Student: The target is a winged helix-turn-helix domain protein from Escherichia. Where is the site?

Tutor: It spans target helices bearing R49, T65, V69 and R75, strands bearing T89 and Y95, and loops bearing P64 and K91. Every structure and outcome here is computed, not measured.

Student: The target sequence is MEKADSLNEIRVDTLKNLIIVKGEPNLLSKNECLLIKYFYERQGVIISRDELIQQCWPGRVVSPTSLPVAIKHIRDILKKAGHNDAIKTHKGEGYSLLPNILEIDFIDTHTESKSGDLKKNRKK

The starting minibinder is NNNSEKSSEDDKEIYELIDDIQELFQEYEKKIKKYADEEDRRRIEKLYDDFYKLLTQNVSKKEMKKELKRIEKVLEEILEKYKKKQ

Folding the sequences together gives this model.
Amino acid sequence: MEKADSLNEIRVDTLKNLIIVKGEPNLLSKNECLLIKYFYERQGVIISRDELIQQCWPGRVVSPTSLPVAIKHIRDILKKAGHNDAIKTHKGEGYSLLPNILEIDFIDTHTESKSGDLKKNRKK
Amino acid sequence: NNNSEKSSEDDKEIYELIDDIQELFQEYEKKIKKYADEEDRRRIEKLYDDFYKLLTQNVSKKEMKKELKRIEKVLEEILEKYKKKQ
Repeated sequence: MEKADSLNEIRVDTLKNLIIVKGEPNLLSKNECLLIKYFYERQGVIISRDELIQQCWPGRVVSPTSLPVAIKHIRDILKKAGHNDAIKTHKGEGYSLLPNILEIDFIDTHTESKSGDLKKNRKK
Repeated sequence: NNNSEKSSEDDKEIYELIDDIQELFQEYEKKIKKYADEEDRRRIEKLYDDFYKLLTQNVSKKEMKKELKRIEKVLEEILEKYKKKQ
């Protein structure tokens, strides 16, 4: 499978909290969107549970099950995209996203305002 | 703060049980599923659903640990049947 085909299969809209796999949208929580984004930015890095919680549930007291449940949900969605083992559990250390397995297109600032919006995003 | 330290210890035990169970499910998927008979596959799939349903329930940490240990034990007993063939 070519990399370009892989890119077209996974899109994450962080404004709408959606992950789109093979054209089908799946709802994510805001925390799950942060989690996918954080993993993707740090592919191949083992990230501790404490760090993941701090980054993805900021300012919250979080139960011991919140992270595992979020990881499972993301894993199920990635399985639909054909990636059964993209996120690895490192017992006693945390989790990692395997490097260079996923190509995710993030849609987090996309608006109809186009490039002008990008360079001149404030209206005074 | 003694209560905070005890709560942290309970959380650590729960994390460890969850990790252990996830590892057993990963082993099942990778090495055992294609050799397992259909009854055992159904039992393991039910345990998988029960496990994650448990994680979303609002139960005490004591009850959570008890149920996680039960799930781990049953899962280990099923998988042991297939490890001796290897």

Do Q to D at position 26 and T to F at position 56 weaken the binder's hold?

Tutor: Yes, the predicted hold is far weaker. Binder Q26 grazes target R75 and T89, and binder T56 rests on target V69. The mutant has no reliable placement, and either change could be responsible.

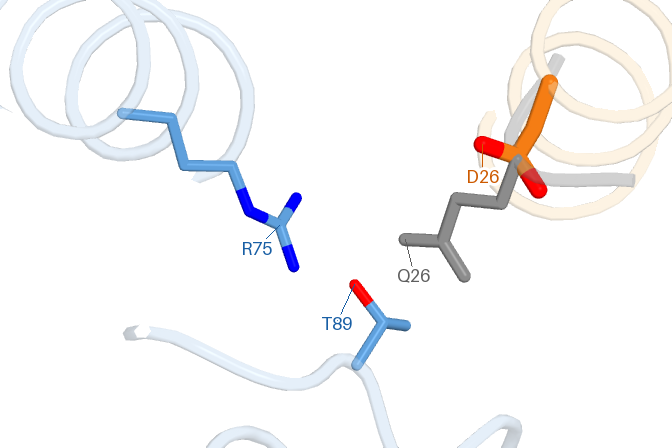
Q to D at position 26 near target R75 and T89, with old side chains gray, new ones orange and target residues blue. Only one of the repeated predictions is pictured each time, with dashes for its possible hydrogen bonds; the discussion ignores those that don't recur across predictions.

Student: Which way does binding move with L to I at position 55?

Tutor: Sharply downward, in the prediction. Binder L55, in helix 2, packs against target T65 and V69, and its backbone hydrogen-bonds to T65. Isoleucine leaves the docking uncertain, perhaps because it branches closer to the backbone.

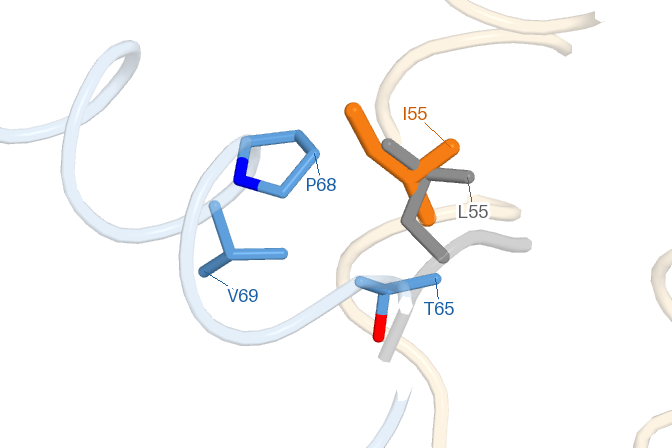
L to I at position 55, with target T65 and V69.

Student: Could I to L at position 14 and K to H at position 30 boost binding?

Tutor: No, predicted binding stays about level. Either residue at 14 touches target P64. Hydrogen bonds appear from binder H30 to target D85 and binder Q26 to target R75, without evident benefit. We keep the starting design.

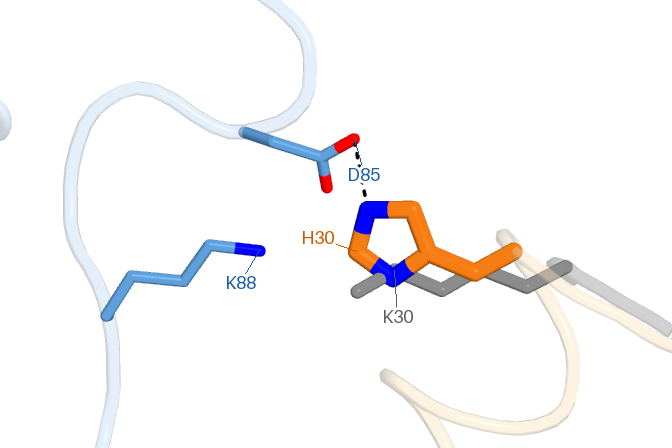
K to H at position 30, with target D85 and K88.

Student: Would Y to N at position 15 with Q to E at position 22 mature affinity?

Tutor: No, predicted affinity erodes badly, and no clear pose remains. Binder Y15 lies against target R49, while binder Q22 only brushes the site. Losing the aromatic ring may be the cost.

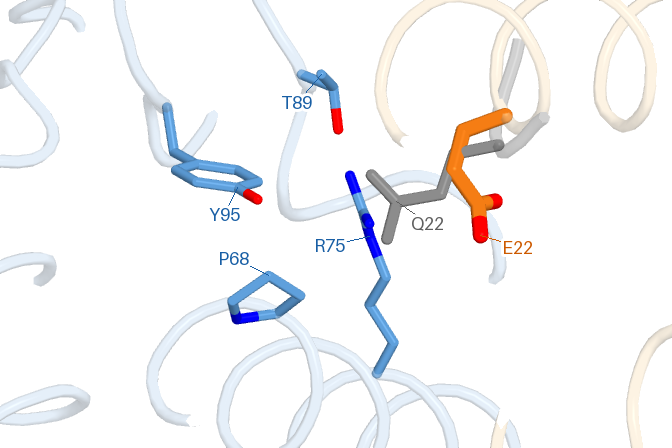
Q to E at position 22, with target R75, T89 and Y95.

Student: Do Q to M at position 22 and Q to H at position 26 loosen the hold?

Tutor: Yes, the modelled hold is reduced. Both glutamines sit lightly near target R75 and T89, and the candidate docks too uncertainly to show why.

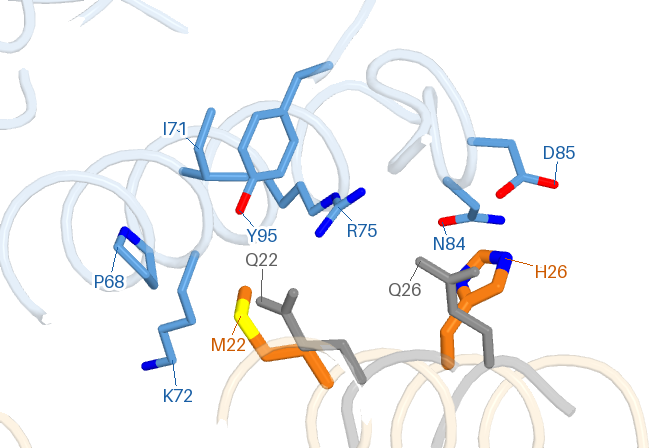
Q to M at position 22 and Q to H at position 26, with target K72, R75 and Y95.

Student: Where does binding go with I to L at position 18 and K to Y at position 30?

Tutor: Steeply down, as predicted, with no dependable pose. Binder I18 nestles against target T65 and P68, whereas binder K30 has no lasting partner, so I suspect the altered shape at 18.

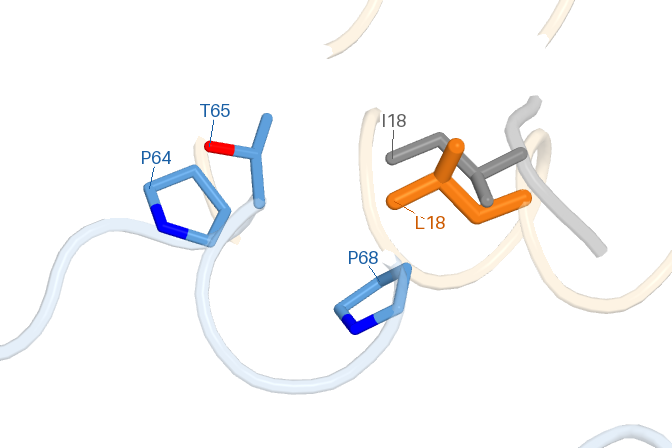
I to L at position 18, with target T65 and P68.

Student: Could E to I at position 23 strengthen binding?

Tutor: Yes, it is predicted to, and this becomes the best design so far. A salt bridge to target K91 gives way to packing against T89 and K91, whose methyl group and hydrocarbon stem plausibly suit a nonpolar partner. Binder D19 and Q22 also gain contacts with T89, and binder E29 pairs with target K79.

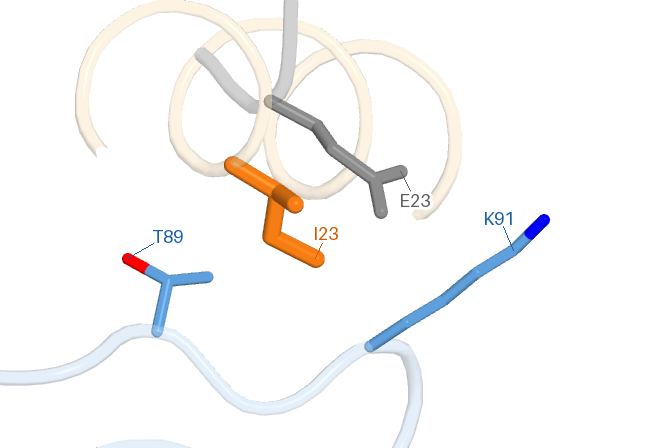
E to I at position 23, with target T89 and K91.

Student: Is Q to E at position 22 with E to Q at position 29 affinity-maturing?

Tutor: Yes, computed affinity improves, and both mutations are carried forward. Binder E22 keeps a hydrogen bond to target T89 and trades one to Y95 for a salt bridge with R75. That may outweigh losing the links from binder 29 to target K79 and binder Y48 to target D76.

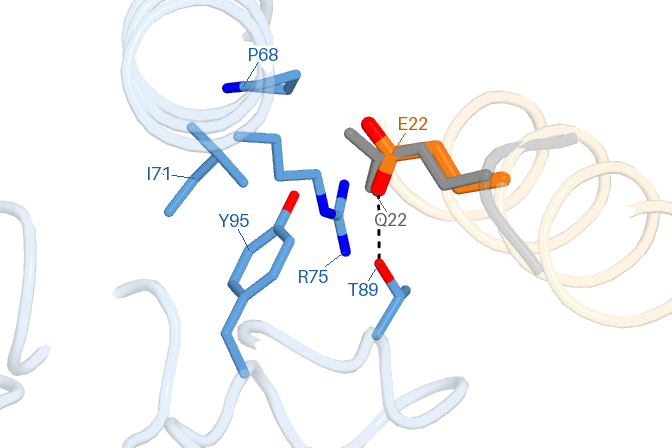
Q to E at position 22, with target R75, T89 and Y95.

Student: Do Q to Y at position 26 and L to T at position 55 reduce the hold?

Tutor: Yes, greatly, by prediction, leaving no trustworthy pose. Binder Q26 by now hydrogen-bonds to target R75 and the T89 backbone. Tyrosine may not fit there, and threonine offers target V69 less hydrocarbon than leucine.

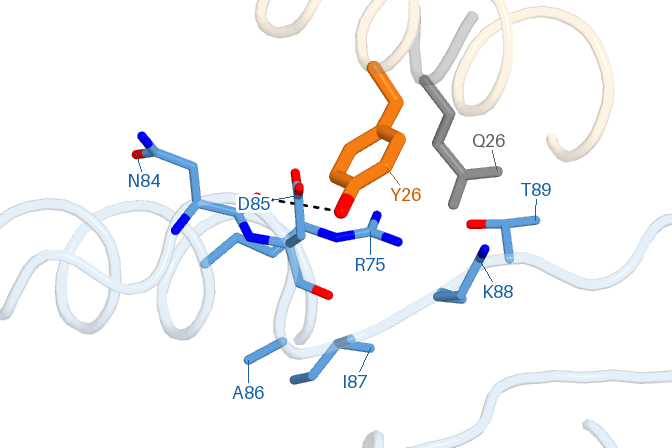
Q to Y at position 26, with target R75, K88 and T89.

Student: Which direction does binding take with I to R at position 23 and L to F at position 55?

Tutor: Far downward, in the model, and the placement is unresolved. Arginine would bring positive charge beside target K91, and phenylalanine might crowd target T65 and V69.

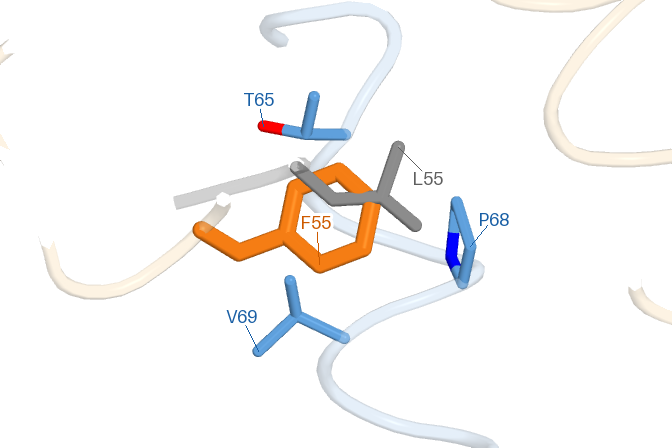
L to F at position 55, with target T65 and V69.

Student: Could I to V at position 14 and E to N at position 22 help?

Tutor: No, they likely reduce binding greatly. Binder V14 still meets target P64. Binder N22, shorter and neutral, touches target T89 but loses both that hydrogen bond and the R75 salt bridge, which may explain the drop.

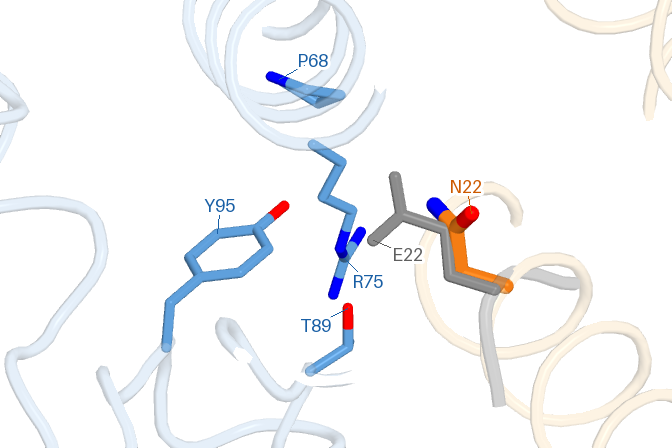
E to N at position 22, with target R75 and T89.

Student: Would D to E at position 20 with L to R at position 55 raise affinity?

Tutor: No, expected affinity plunges, with no settled docking. Binder D20 pairs with target K91, which glutamate might also manage. Charged arginine beside nonpolar target V69 seems the likelier problem.

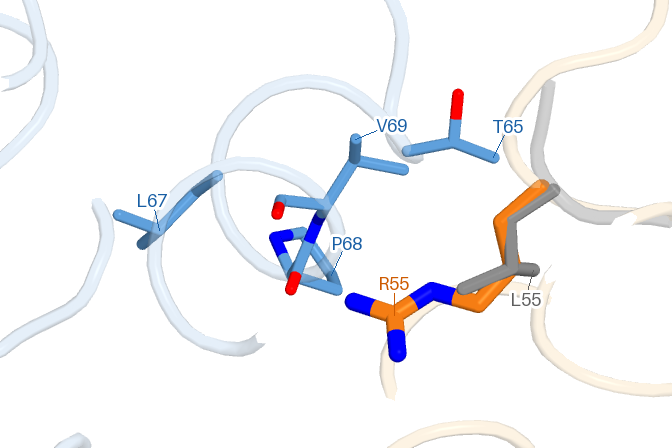
L to R at position 55, with target T65 and V69.

Student: Do Y to L at position 15 and L to A at position 55 weaken the hold?

Tutor: Yes, the predicted loss is large. Binder L15 still touches target R49 and P64. Binder A55 keeps the backbone bond to target T65 but no longer reaches V69, suggesting that side-chain length matters.

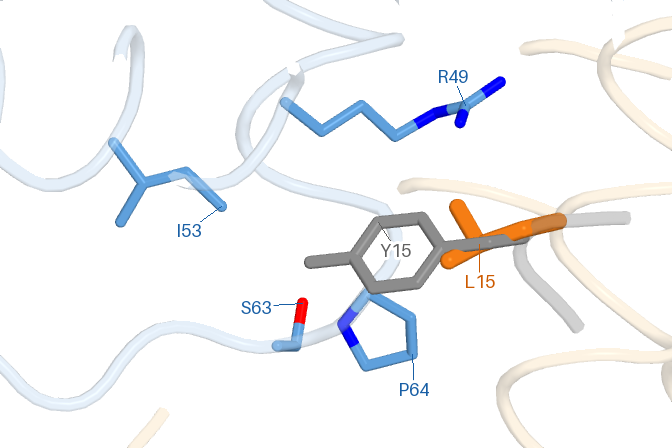
Y to L at position 15, with target R49 and P64.

Student: How does binding move with E to Q at position 22 and Y to H at position 52?

Tutor: Downward, in the prediction. Binder Q22 hydrogen-bonds to target T89 and Y95 but gives up the R75 salt bridge. Binder H52 still rests on target K72, with a smaller ring. Either mutation could contribute.

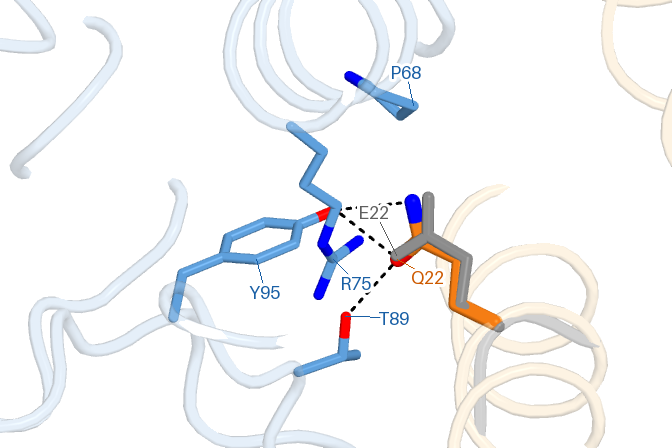
E to Q at position 22, with target R75, T89 and Y95.

Student: Could L to H at position 55 boost binding?

Tutor: No, it likely cuts binding sharply. Histidine keeps leucine's contacts, yet binder D11 leaves target P64, and binder E22 and Q26 each lose a contact with target T89. The polar ring may shift the whole binder.

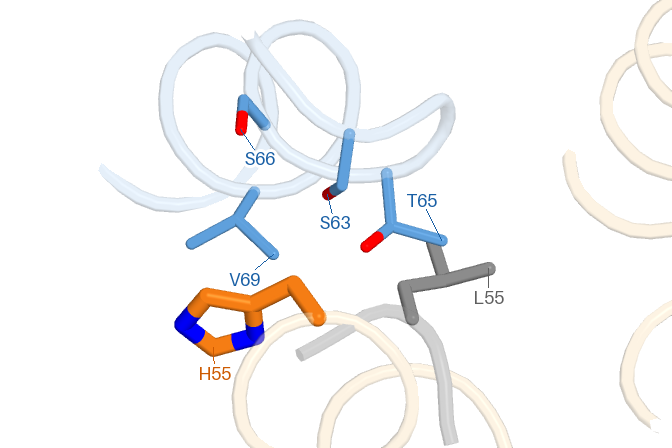
L to H at position 55, with target T65 and V69.

Student: Would D to E at position 19 with I to L at position 23 count as affinity-maturing?

Tutor: Yes, predicted affinity rises, making this the best design so far. Binder E19 still touches target K91 and hydrogen-bonds to the G92 backbone, and binder L23 still covers target T89 and K91. Binder E22 gains packing with target Y95. Two salt bridges vanish, binder 19 to target R49 and binder 22 to target R75, so the contacts don't readily explain the gain.

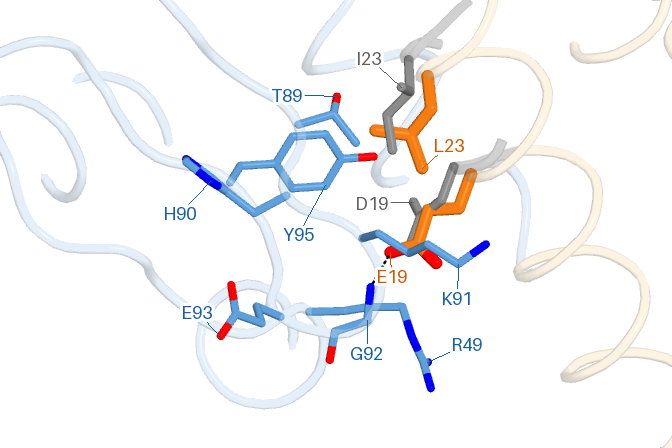
D to E at position 19 and I to L at position 23, with target T89, K91 and G92.

Student: Do Y to N at position 15 and E to D at position 19 reduce the hold?

Tutor: Yes, the computed hold falls steeply, with no convincing pose. The ring against target R49 is removed, and the side chain beside target K91 and G92 is shortened. Both may matter.

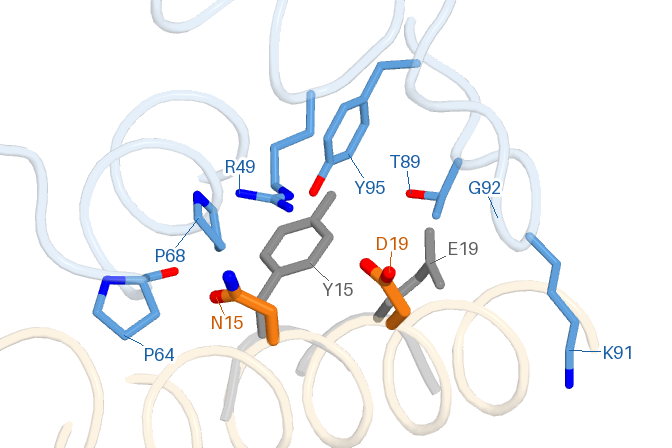
Y to N at position 15 and E to D at position 19, with target R49, K91 and G92.

Student: Which way does binding go with Y to N at position 15 and D to E at position 49?

Tutor: Downward, as modelled. Binder position 49 has no stable target contact either way. Binder N15 touches target R49 and P64, but probably cannot replace tyrosine's broad face.

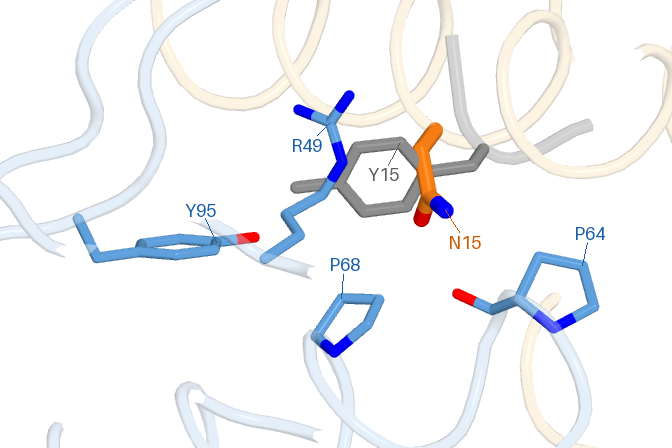
Y to N at position 15, with target R49 and P64.

Student: Which design is best overall?

Tutor: The one carrying E19, E22, L23 and Q29. It is predicted to bind far better than the start, with a confidently modelled interface. Its sequence is NNNSEKSSEDDKEIYELIEDIELLFQEYQKKIKKYADEEDRRRIEKLYDDFYKLLTQNVSKKEMKKELKRIEKVLEEILEKYKKKQ

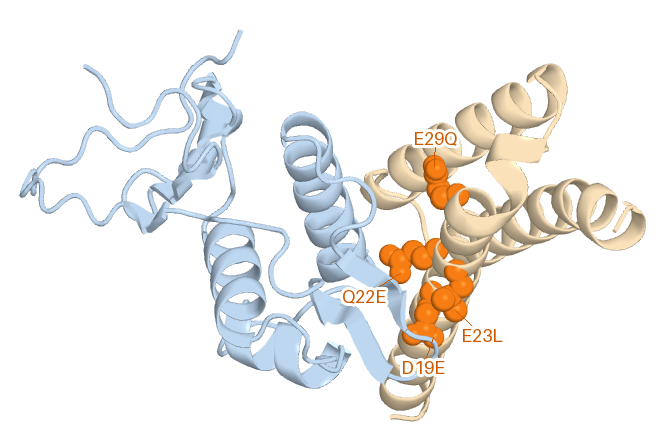
The final complex, with the target pale blue, the binder pale orange and mutated side chains as orange spheres.

Student: What does this target want from a binder?

Tutor: The predictions favor leucine at binder 55 against target T65 and V69, and a branched nonpolar residue at binder 23 against target T89 and K91. Single mutations support both.

Paired mutations give softer evidence for the binder's Y15 on target R49, I18 on target T65 and P68, E19 by target G92, and E22 and Q26 hydrogen-bonding to target T89. The binder's D11 and I14 on target P64, D20 on target K91, Y48 and Y52 on target K72, and T56 on target V69 complete the interface.

The predictions argue against replacing binder L55, shrinking Y15 or shortening E22, and against prizing salt bridges over close packing.